The starting design was an antibody Fv of 226 residues, modelled against a DNA polymerase beta domain protein region from Chrysiogenaceae.

Target: MLHEALKQTNLTAEETRALEKALKQVKTKFAKVVTNAVIYGSTIKQSEPVKRKDLNVLVIMNQKDNDVARSLEEVLEQVDKKIKLDLKILSLEEYVAEAHLESSFYRKVTQEGVEIYKNDELLEPVSS

Starting design: VH: QVQLKESGPGLVAPSQSLSITCTVSGFSLKSSVIHWVRQPPGKGLEWLGVIYYIPYPVYNSALMSRLSINRDNSKSQVFLKLNSLQTDDTAIYYCARYVMTDDELFSYWGQGTLVTVSA VL: DIQMTQSPASLSASVGETVTITCRASENVDNKLAWYQHKQGKSPQLLVYNAYNLAEGVPSRFSGSGSGTQFSLKINSLQPEDFGSYYCQHYKRLPITFGGGTKLEIK

Here is the predicted structure of the unmutated complex.
Amino acid sequence: MLHEALKQTNLTAEETRALEKALKQVKTKFAKVVTNAVIYGSTIKQSEPVKRKDLNVLVIMNQKDNDVARSLEEVLEQVDKKIKLDLKILSLEEYVAEAHLESSFYRKVTQEGVEIYKNDELLEPVSS
Amino acid sequence: QVQLKESGPGLVAPSQSLSITCTVSGFSLKSSVIHWVRQPPGKGLEWLGVIYYIPYPVYNSALMSRLSINRDNSKSQVFLKLNSLQTDDTAIYYCARYVMTDDELFSYWGQGTLVTVSA
Amino acid sequence: DIQMTQSPASLSASVGETVTITCRASENVDNKLAWYQHKQGKSPQLLVYNAYNLAEGVPSRFSGSGSGTQFSLKINSLQPEDFGSYYCQHYKRLPITFGGGTKLEIK
Repeated sequence: MLHEALKQTNLTAEETRALEKALKQVKTKFAKVVTNAVIYGSTIKQSEPVKRKDLNVLVIMNQKDNDVARSLEEVLEQVDKKIKLDLKILSLEEYVAEAHLESSFYRKVTQEGVEIYKNDELLEPVSS
Repeated sequence: QVQLKESGPGLVAPSQSLSITCTVSGFSLKSSVIHWVRQPPGKGLEWLGVIYYIPYPVYNSALMSRLSINRDNSKSQVFLKLNSLQTDDTAIYYCARYVMTDDELFSYWGQGTLVTVSA
Repeated sequence: DIQMTQSPASLSASVGETVTITCRASENVDNKLAWYQHKQGKSPQLLVYNAYNLAEGVPSRFSGSGSGTQFSLKINSLQPEDFGSYYCQHYKRLPITFGGGTKLEIK
């Protein structure tokens, strides 16, 4: 999934390795929590390589939990010393609140972004 | 120009399934959110569900056991499937896109397609 | 779910009259309320969003008001093309539910 998704991007080998380390942590420590992860940013799909300060990553959790969100930040932002991951962490409920009328954040993430992780086994429909 | 168009089976027997296709043009389906709404004859509008790029679809709770929504971005199509049909599933079915930009709401609707569920 | 109670269910009026349709939400929806016109054989058309903003191309004889749980749509000086059905819809959160509708008929 990761290598196929990254074909759309201009990420460097170092950035790719940082994402590989991050997803390994997600799969080993947060497999019951993280439903989706998306990299985004205005530069990641440009044809020319671009020097970046950090990578923007949306992480979606199945349920709102501030302690788990802090744990995600602590673990994932420390996976690489050179490449900083700038995390945006939302629960499914919070993400849907952004998405249902195509908010500017939703449009930014979907237009700029590439999905790098999905766990269908955790996904539950948001119902009324 | 933004356009949505529904295409459905017309007449379907009870206990079978219906499938309706919403074909879109003038915008990228990948970045869009498509809602489904129906109107039974002589009754009001009923919201059925919504599909995003990410995450999974959200359904009207009364119908969620029978309803699925899927999409194919490469074909610019969204699909509605409703199983175990009954006669009260007869309705005009619409796909719609709602966009809030700079505190202004834009509402785009397909023309609708009538599905009749009858023996 | 947020329930939308719309009244009246039907209304008869003459060309040139002014009518008011009301919509009540079961809980606060702030100003996240839209009004639609739905004529037979056509798709619903947005008239008002954010409770009182007219959508593009909508005649100024339409106006919306209210906030929170109580909302109204007013149509001044009815024209022949205004007859049809009207719906309120909240969009505060999912599901984005509709009122039961008001059928506006010529007297």

All structures and binding effects described here were computed, and would need confirmation by experiment. The prefixes H: and L: mark the binder's heavy and light chains, and unprefixed residues belong to the target. Numbering runs sequentially along each chain, following no antibody scheme.

The second heavy-chain binding loop, CDR-H2, lay against the target helix bearing Leu92, Tyr95, Val96, Ala99 and His100. CDR-H1 hydrogen-bonded to Glu102, Tyr106 and Thr110, while CDR-H3 covered the loop residues Leu101 and Glu102. The light chain's CDR-L3 reached Val96, His100 and Leu101. This was the first working design, the parent of each mutant until a better one replaced it.

The first mutant had glutamine in place of H:Leu105, threonine in place of L:Tyr91 and glutamate in place of L:Leu94. H:Leu105 had only grazed Leu101, whereas L:Tyr91 had rested on it and bonded through its backbone to His100. L:Leu94 had covered Val96 and His100. The predicted outcome was a large loss of affinity. No reliable pose emerged, but three polar replacements may have removed too much nonpolar surface.

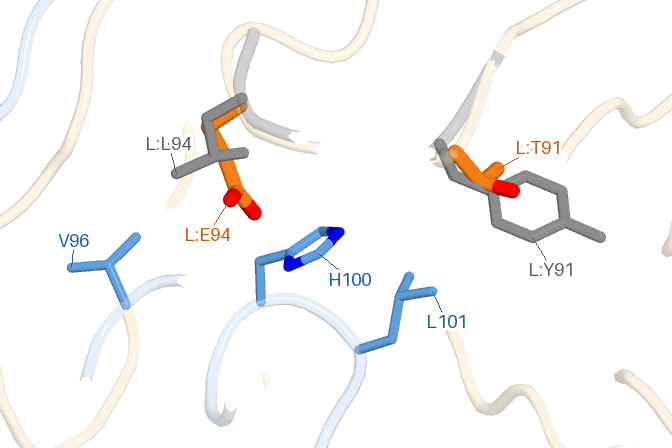
Glutamate in place of L:Leu94 and threonine in place of L:Tyr91, overlaid on the earlier pose, with old side chains gray, new ones orange, and target Val96, His100 and Leu101 blue. In every panel, a dashed line is a polar contact in that particular model; a bond that most other predictions lack is treated as absent in the text.

Next came arginine in place of H:Tyr53 and serine in place of L:Lys92. The tyrosine had touched Thr110 and made a backbone hydrogen bond to Tyr106; the lysine had scarcely reached His100. Together the substitutions sharply lowered predicted affinity. The complex could not be modelled with confidence, so no contacts explained the loss.

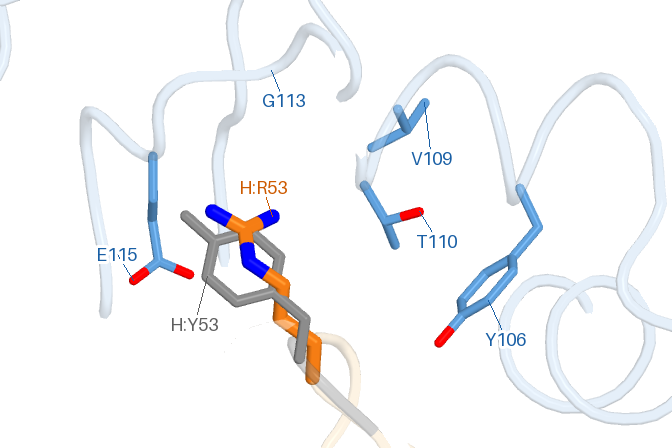
Arginine in place of H:Tyr53, near Tyr106, Thr110 and Glu115.

The third mutant carried isoleucine in place of H:Tyr52 and phenylalanine in place of H:Ile54. The tyrosine had lain on Val96, Ala99 and His100, and H:Ile54 on Asn36, Tyr95 and Glu115. Computed binding went up, and this became the working design. H:Ile52 settled on Tyr95, Val96 and Ala99, and H:Phe54 met Glu115. A branched aliphatic side chain plausibly suited that nonpolar helix face, although either substitution could have supplied the gain.

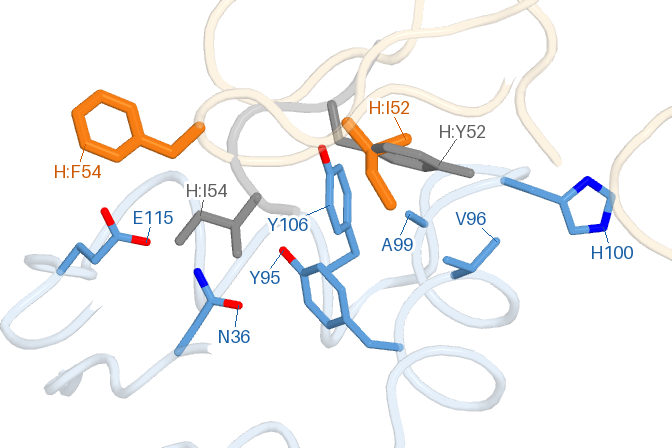
Isoleucine in place of H:Tyr52 and phenylalanine in place of H:Ile54, with Tyr95, Val96, Ala99 and Glu115.

Alanine in place of H:Tyr53 was then paired with lysine in place of H:Tyr56. The first ring had touched Thr110, the second Leu92, Val96 and Leu123. The modelled interface was likely better than that of the working design, and both were kept. H:Ala53 retained the backbone bond to Tyr106 and nestled against Tyr106 and Thr110, while H:Lys56 hydrogen-bonded to the Leu123 backbone. Shedding bulk may have let the loop seat more closely.

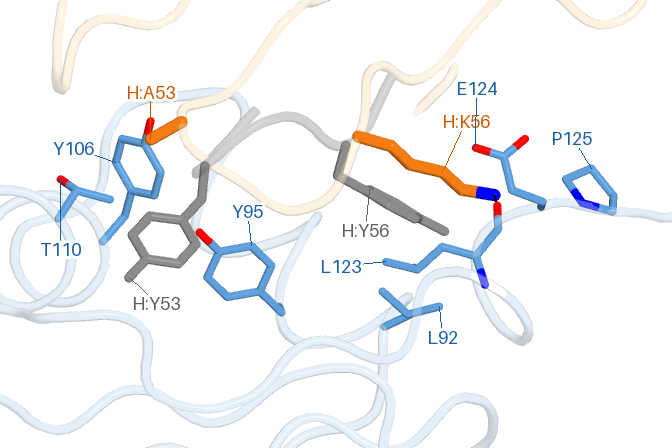
Alanine in place of H:Tyr53 and lysine in place of H:Tyr56, with Tyr106, Thr110 and Leu123.

The fifth mutant combined lysine in place of H:Val33, phenylalanine in place of H:Ile52 and isoleucine in place of H:Val99. H:Val33 had contacted His100, Glu102 and Tyr106, H:Ile52 had touched Ala99, and H:Val99 had touched Glu102. The working design was predicted to remain the better binder. H:Lys33 formed a salt bridge with Glu102, but hydrogen bonds from H:Ser31 and H:His35 disappeared, suggesting that the larger side chains displaced their neighbours.

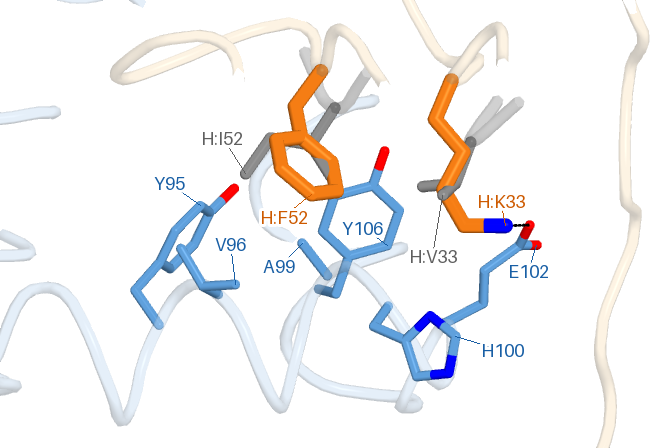
Lysine in place of H:Val33 and phenylalanine in place of H:Ile52, with Val96, Ala99 and Glu102.

Another mutant had alanine in place of H:Ser32, tryptophan in place of H:Tyr98 and glutamate in place of H:Thr101. The serine had brushed Glu102 and Tyr106, the tyrosine had leaned on Leu101, and the threonine had lacked a steady partner. Predicted affinity appeared higher, and all three were carried forward. H:Ala32 and H:Trp98 kept their predecessors' contacts, while H:Glu101 gained a salt bridge with Arg107. An acid probably suited this spot, where Arg107 lay near the equally positive H:Arg97, but its contribution was not isolated.

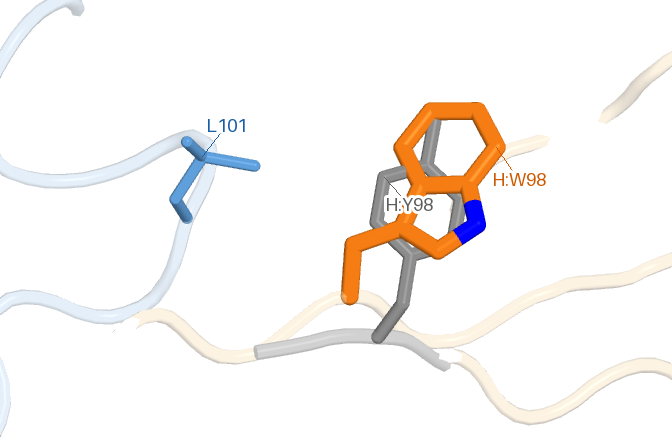
Tryptophan in place of H:Tyr98, beside Leu101.

Asparagine in place of H:Ser31 came with tyrosine in place of H:Lys56. The serine had hydrogen-bonded to Tyr106 and Thr110, and the lysine to the Leu123 backbone. The prediction was a loss of affinity. H:Asn31 still bonded to both partners, but H:Tyr56 lay on Leu92 and Leu123 without the lysine's bond. H:Pro55 lost those same two residues, perhaps crowded out by the ring.

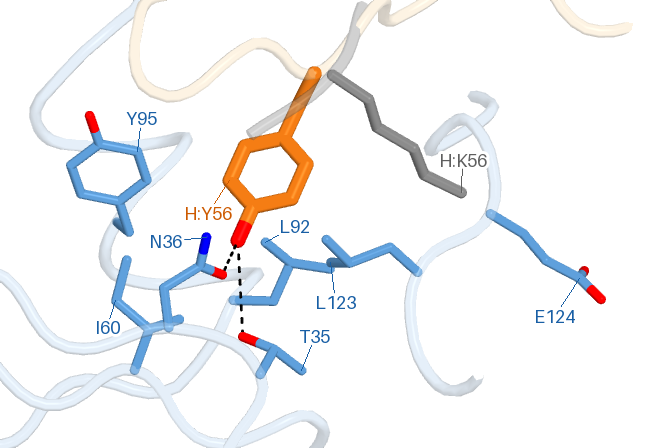
Tyrosine in place of H:Lys56, near Leu92 and Leu123.

The eighth mutant had lysine in place of H:Val33 and glutamine in place of H:Val58. The former valine had sat among His100, Glu102 and Tyr106, the latter on Val96. The pair greatly lowered computed affinity. H:Gln58 still touched Val96 and H:Lys33 again paired with Glu102, but H:His35 and H:Met100 lost their bonds to the backbone of His100 and Leu101. In both mutants with H:Lys33, the salt bridge seemed poor compensation for the disturbance around it.

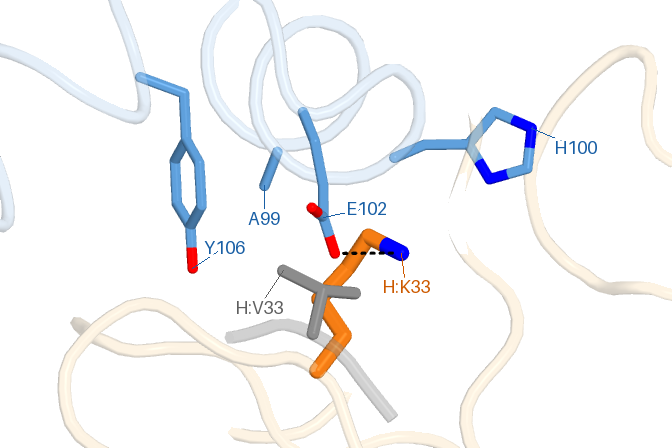
Lysine in place of H:Val33, among Ala99, His100, Glu102 and Tyr106.

Threonine in place of H:Val33 was tested with isoleucine in place of H:Phe54. The valine had the same partners as before, and the phenylalanine by now touched Val38, Ile60, Tyr95, Val109 and Thr110. Predicted binding went down against the working design. H:Thr33 added hydrogen bonds to Ala99 and Tyr106, but the H:Ile54 side chain reached only Val38. Lost nonpolar contact may have outweighed the new bonds.

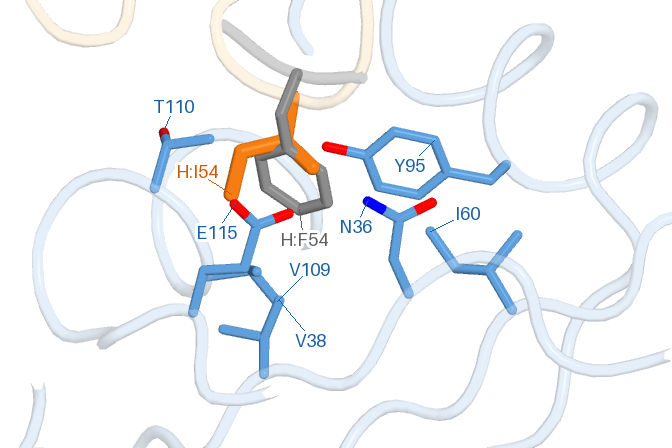
Isoleucine in place of H:Phe54, with Val38, Ile60, Tyr95 and Val109.

The tenth mutant had a single substitution, valine in place of H:Pro55, which had rested on Leu92, Tyr95 and Leu123. Its computed interface was likely better, and it became the working design. H:Val55 kept Leu92 and Tyr95, while H:Ile52 gained Tyr95, H:Val33 gained Ala99 and H:Ser31 bonded to the Gln111 backbone. Other contacts were lost, so the gain may have come from a better overall fit once proline's ring no longer constrained the loop.

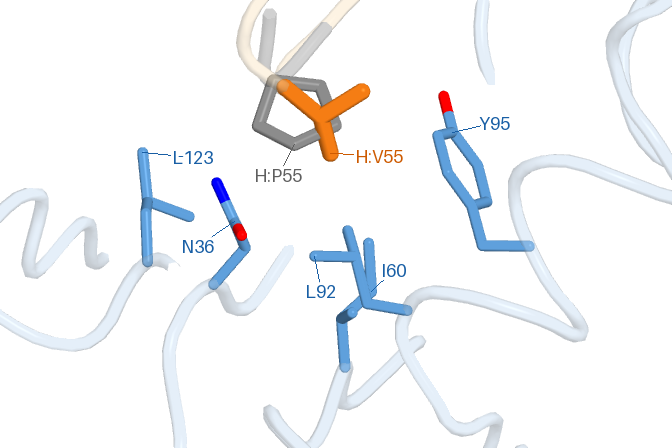
Valine in place of H:Pro55, near Leu92, Tyr95 and Leu123.

Next were tyrosine in place of H:Ser31, histidine in place of H:Phe54 and leucine in place of H:Val58. The serine had bonded to Thr110 and Gln111, the phenylalanine had touched Val38, Thr110 and Glu115, and the valine had touched Val96. The working design was expected to stay the stronger binder. H:His54 hydrogen-bonded to Glu115 and H:Leu58 kept Val96, but H:Tyr31 lacked the serine's bonds. That loss, or the more polar ring beside Val38, could have been responsible.

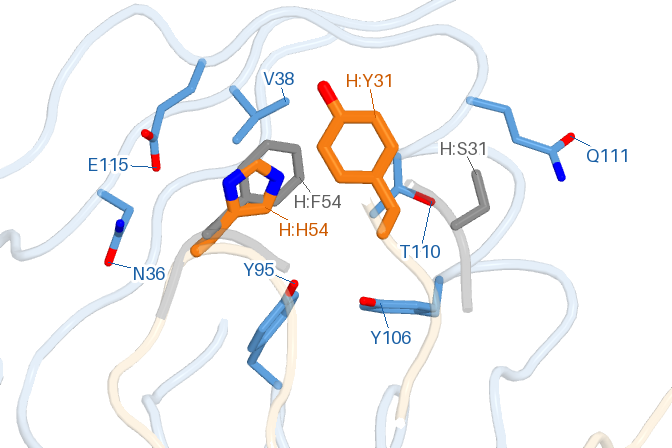
Histidine in place of H:Phe54 and tyrosine in place of H:Ser31, with Val38, Thr110, Gln111 and Glu115.

Glutamine in place of H:Ala53 accompanied isoleucine in place of H:Phe54. The alanine had fitted against Tyr106 and Thr110, and the ring against Val38, Thr110 and Glu115. Modelled affinity seemed lower than that of the working design. H:Gln53 preserved the alanine's contacts, whereas H:Ile54 exchanged Thr110 and Glu115 for packing against Asn36 and Tyr95. This pointed tentatively to the missing ring.

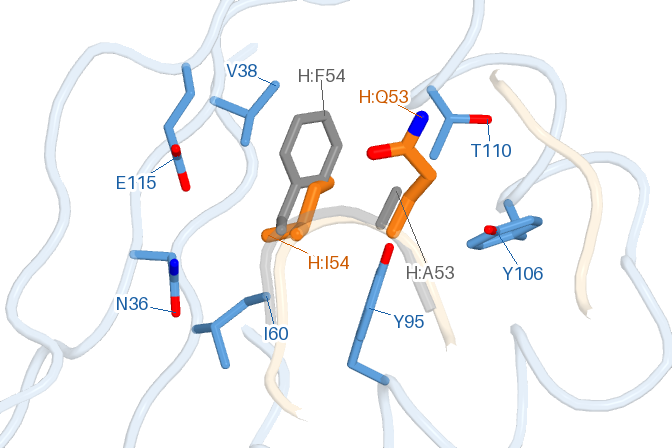
Glutamine in place of H:Ala53 and isoleucine in place of H:Phe54, with Val38, Tyr95, Tyr106 and Thr110.

The thirteenth mutant had leucine in place of H:Lys56 and histidine in place of both H:Tyr59 and H:Arg97. The lysine had by then moved against Asp120, the tyrosine had no lasting contact, and the arginine had formed a salt bridge with Glu102. A loss of affinity was predicted. H:Leu56 found Leu123 and Glu124, H:His59 stayed clear of the target, and H:His97 hardly reached Glu102. Losing the salt bridge to a shorter, mostly neutral side chain was a plausible cause.

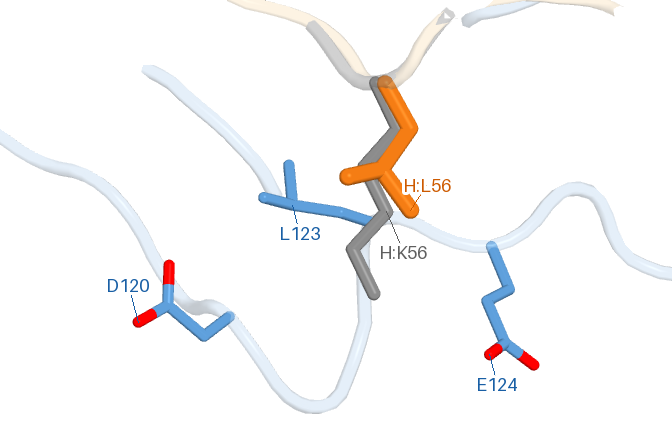
Leucine in place of H:Lys56, near Asp120, Leu123 and Glu124.

Glycine in place of H:Ala53 was combined with methionine in place of H:Val99. The alanine's methyl group had faced Tyr106 and Thr110, and the valine had touched Glu102. These left predicted affinity about unchanged, and neither was adopted. H:Gly53 lost the packing but kept the backbone bonds to Tyr95 and Tyr106, and H:Met99 still met Glu102. The backbone at H:53 perhaps mattered more than the side chain.

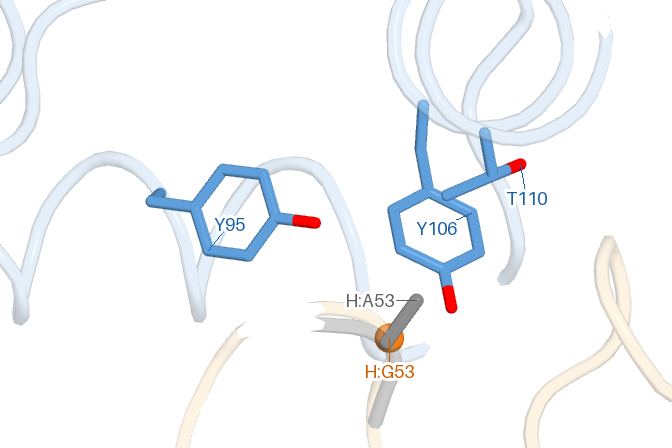
Glycine in place of H:Ala53, with Tyr95, Tyr106 and Thr110.

Glycine in place of H:Phe54 was then tried alone, where the ring had contacted Val38, Thr110 and Glu115. Computed binding fell steeply. The backbone bond to Asn36 survived, but the packing vanished, and H:Ser31 lost its bonds to Thr110 and Gln111. The ring apparently both covered this surface and helped position CDR-H1.

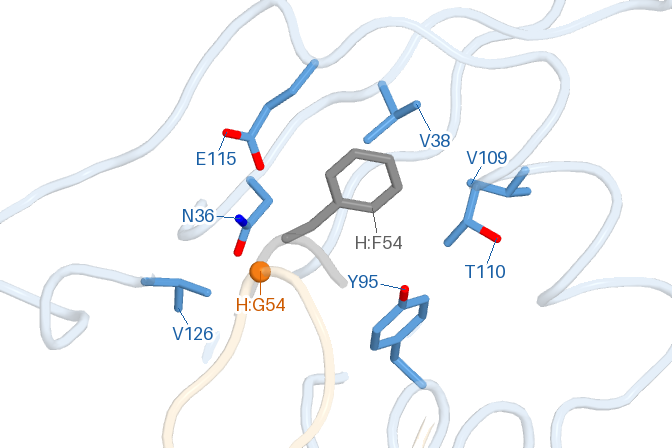
Glycine in place of H:Phe54, with Asn36, Val38, Thr110 and Glu115.

The sixteenth mutant carried isoleucine in place of H:Phe54 and leucine in place of H:Val55. The phenylalanine had the contacts just described, and the valine had lain on Leu92 and Tyr95. The predicted interface was likely worse than that of the working design. H:Leu55 kept both partners, while H:Ile54 touched Asn36, Val38 and Tyr95 without the backbone bond to Asn36. Isoleucine again seemed unable to span the surface that the ring had covered.

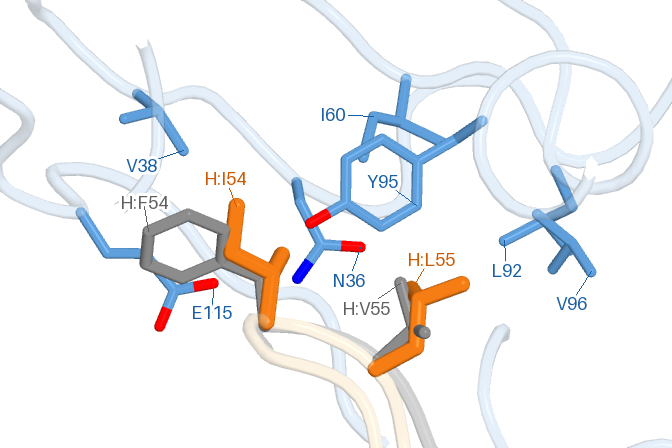
Isoleucine in place of H:Phe54 and leucine in place of H:Val55, with Asn36, Val38, Leu92 and Tyr95.

Tyrosine in place of H:Ile52 was paired with isoleucine in place of H:Val99. H:Ile52 had contacted Tyr95, Val96, Ala99 and Tyr106, and the valine Glu102. The working design was predicted to remain the better binder. H:Ile99 kept Glu102, but H:Tyr52 gave up Tyr95 and Tyr106 for His100. A ring may have fitted less well here, although both mutants that introduced one also carried H:Ile99.

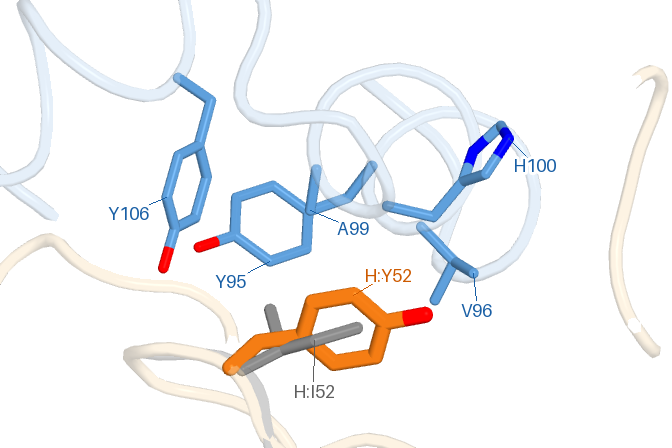
Tyrosine in place of H:Ile52, with Tyr95, Val96, Ala99, His100 and Tyr106.

The best design overall was therefore the tenth mutant, predicted to bind far better than the start. It had accumulated H:Ala32, H:Ile52, H:Ala53, H:Phe54, H:Val55, H:Lys56, H:Trp98 and H:Glu101, with the light chain unchanged.

Final design: VH: QVQLKESGPGLVAPSQSLSITCTVSGFSLKSAVIHWVRQPPGKGLEWLGVIIAFVKPVYNSALMSRLSINRDNSKSQVFLKLNSLQTDDTAIYYCARWVMEDDELFSYWGQGTLVTVSA VL: DIQMTQSPASLSASVGETVTITCRASENVDNKLAWYQHKQGKSPQLLVYNAYNLAEGVPSRFSGSGSGTQFSLKINSLQPEDFGSYYCQHYKRLPITFGGGTKLEIK

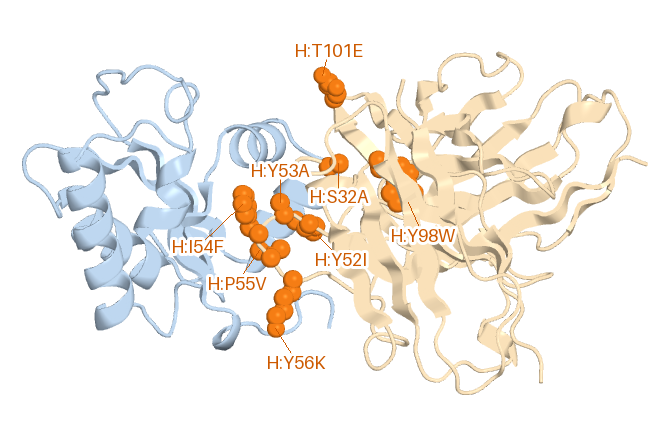
The final complex, with the target pale blue, the binder pale orange and side chains that differ from the start as orange spheres.

Against this target, the predictions favored a largely nonpolar CDR-H2 fitted across Leu92, Tyr95, Val96, Ala99 and nearby Val38. The clearest evidence, from single substitutions, supported phenylalanine over glycine at H:54 and valine over proline at H:55. Combined substitutions suggested isoleucine at H:52, a small residue at H:53 and lysine at H:56.

Around that core, the predictions favored a hydrogen-bonding serine at H:31, a compact valine at H:33, and complementary charges, with H:Arg97 facing Glu102 and H:Glu101 facing Arg107. The best model also kept the hold of H:His35, H:Met100, L:Tyr91 and L:Leu94 on His100 and Leu101. Weaker predicted binding accompanied loss of the phenylalanine at H:54, lysine at H:33, a ring at H:52, arginine at H:53 and polar replacements at L:91 and L:94, though most of these were tested only in combination. A new salt bridge or hydrogen bond was no assurance of improvement when existing contacts were lost with it.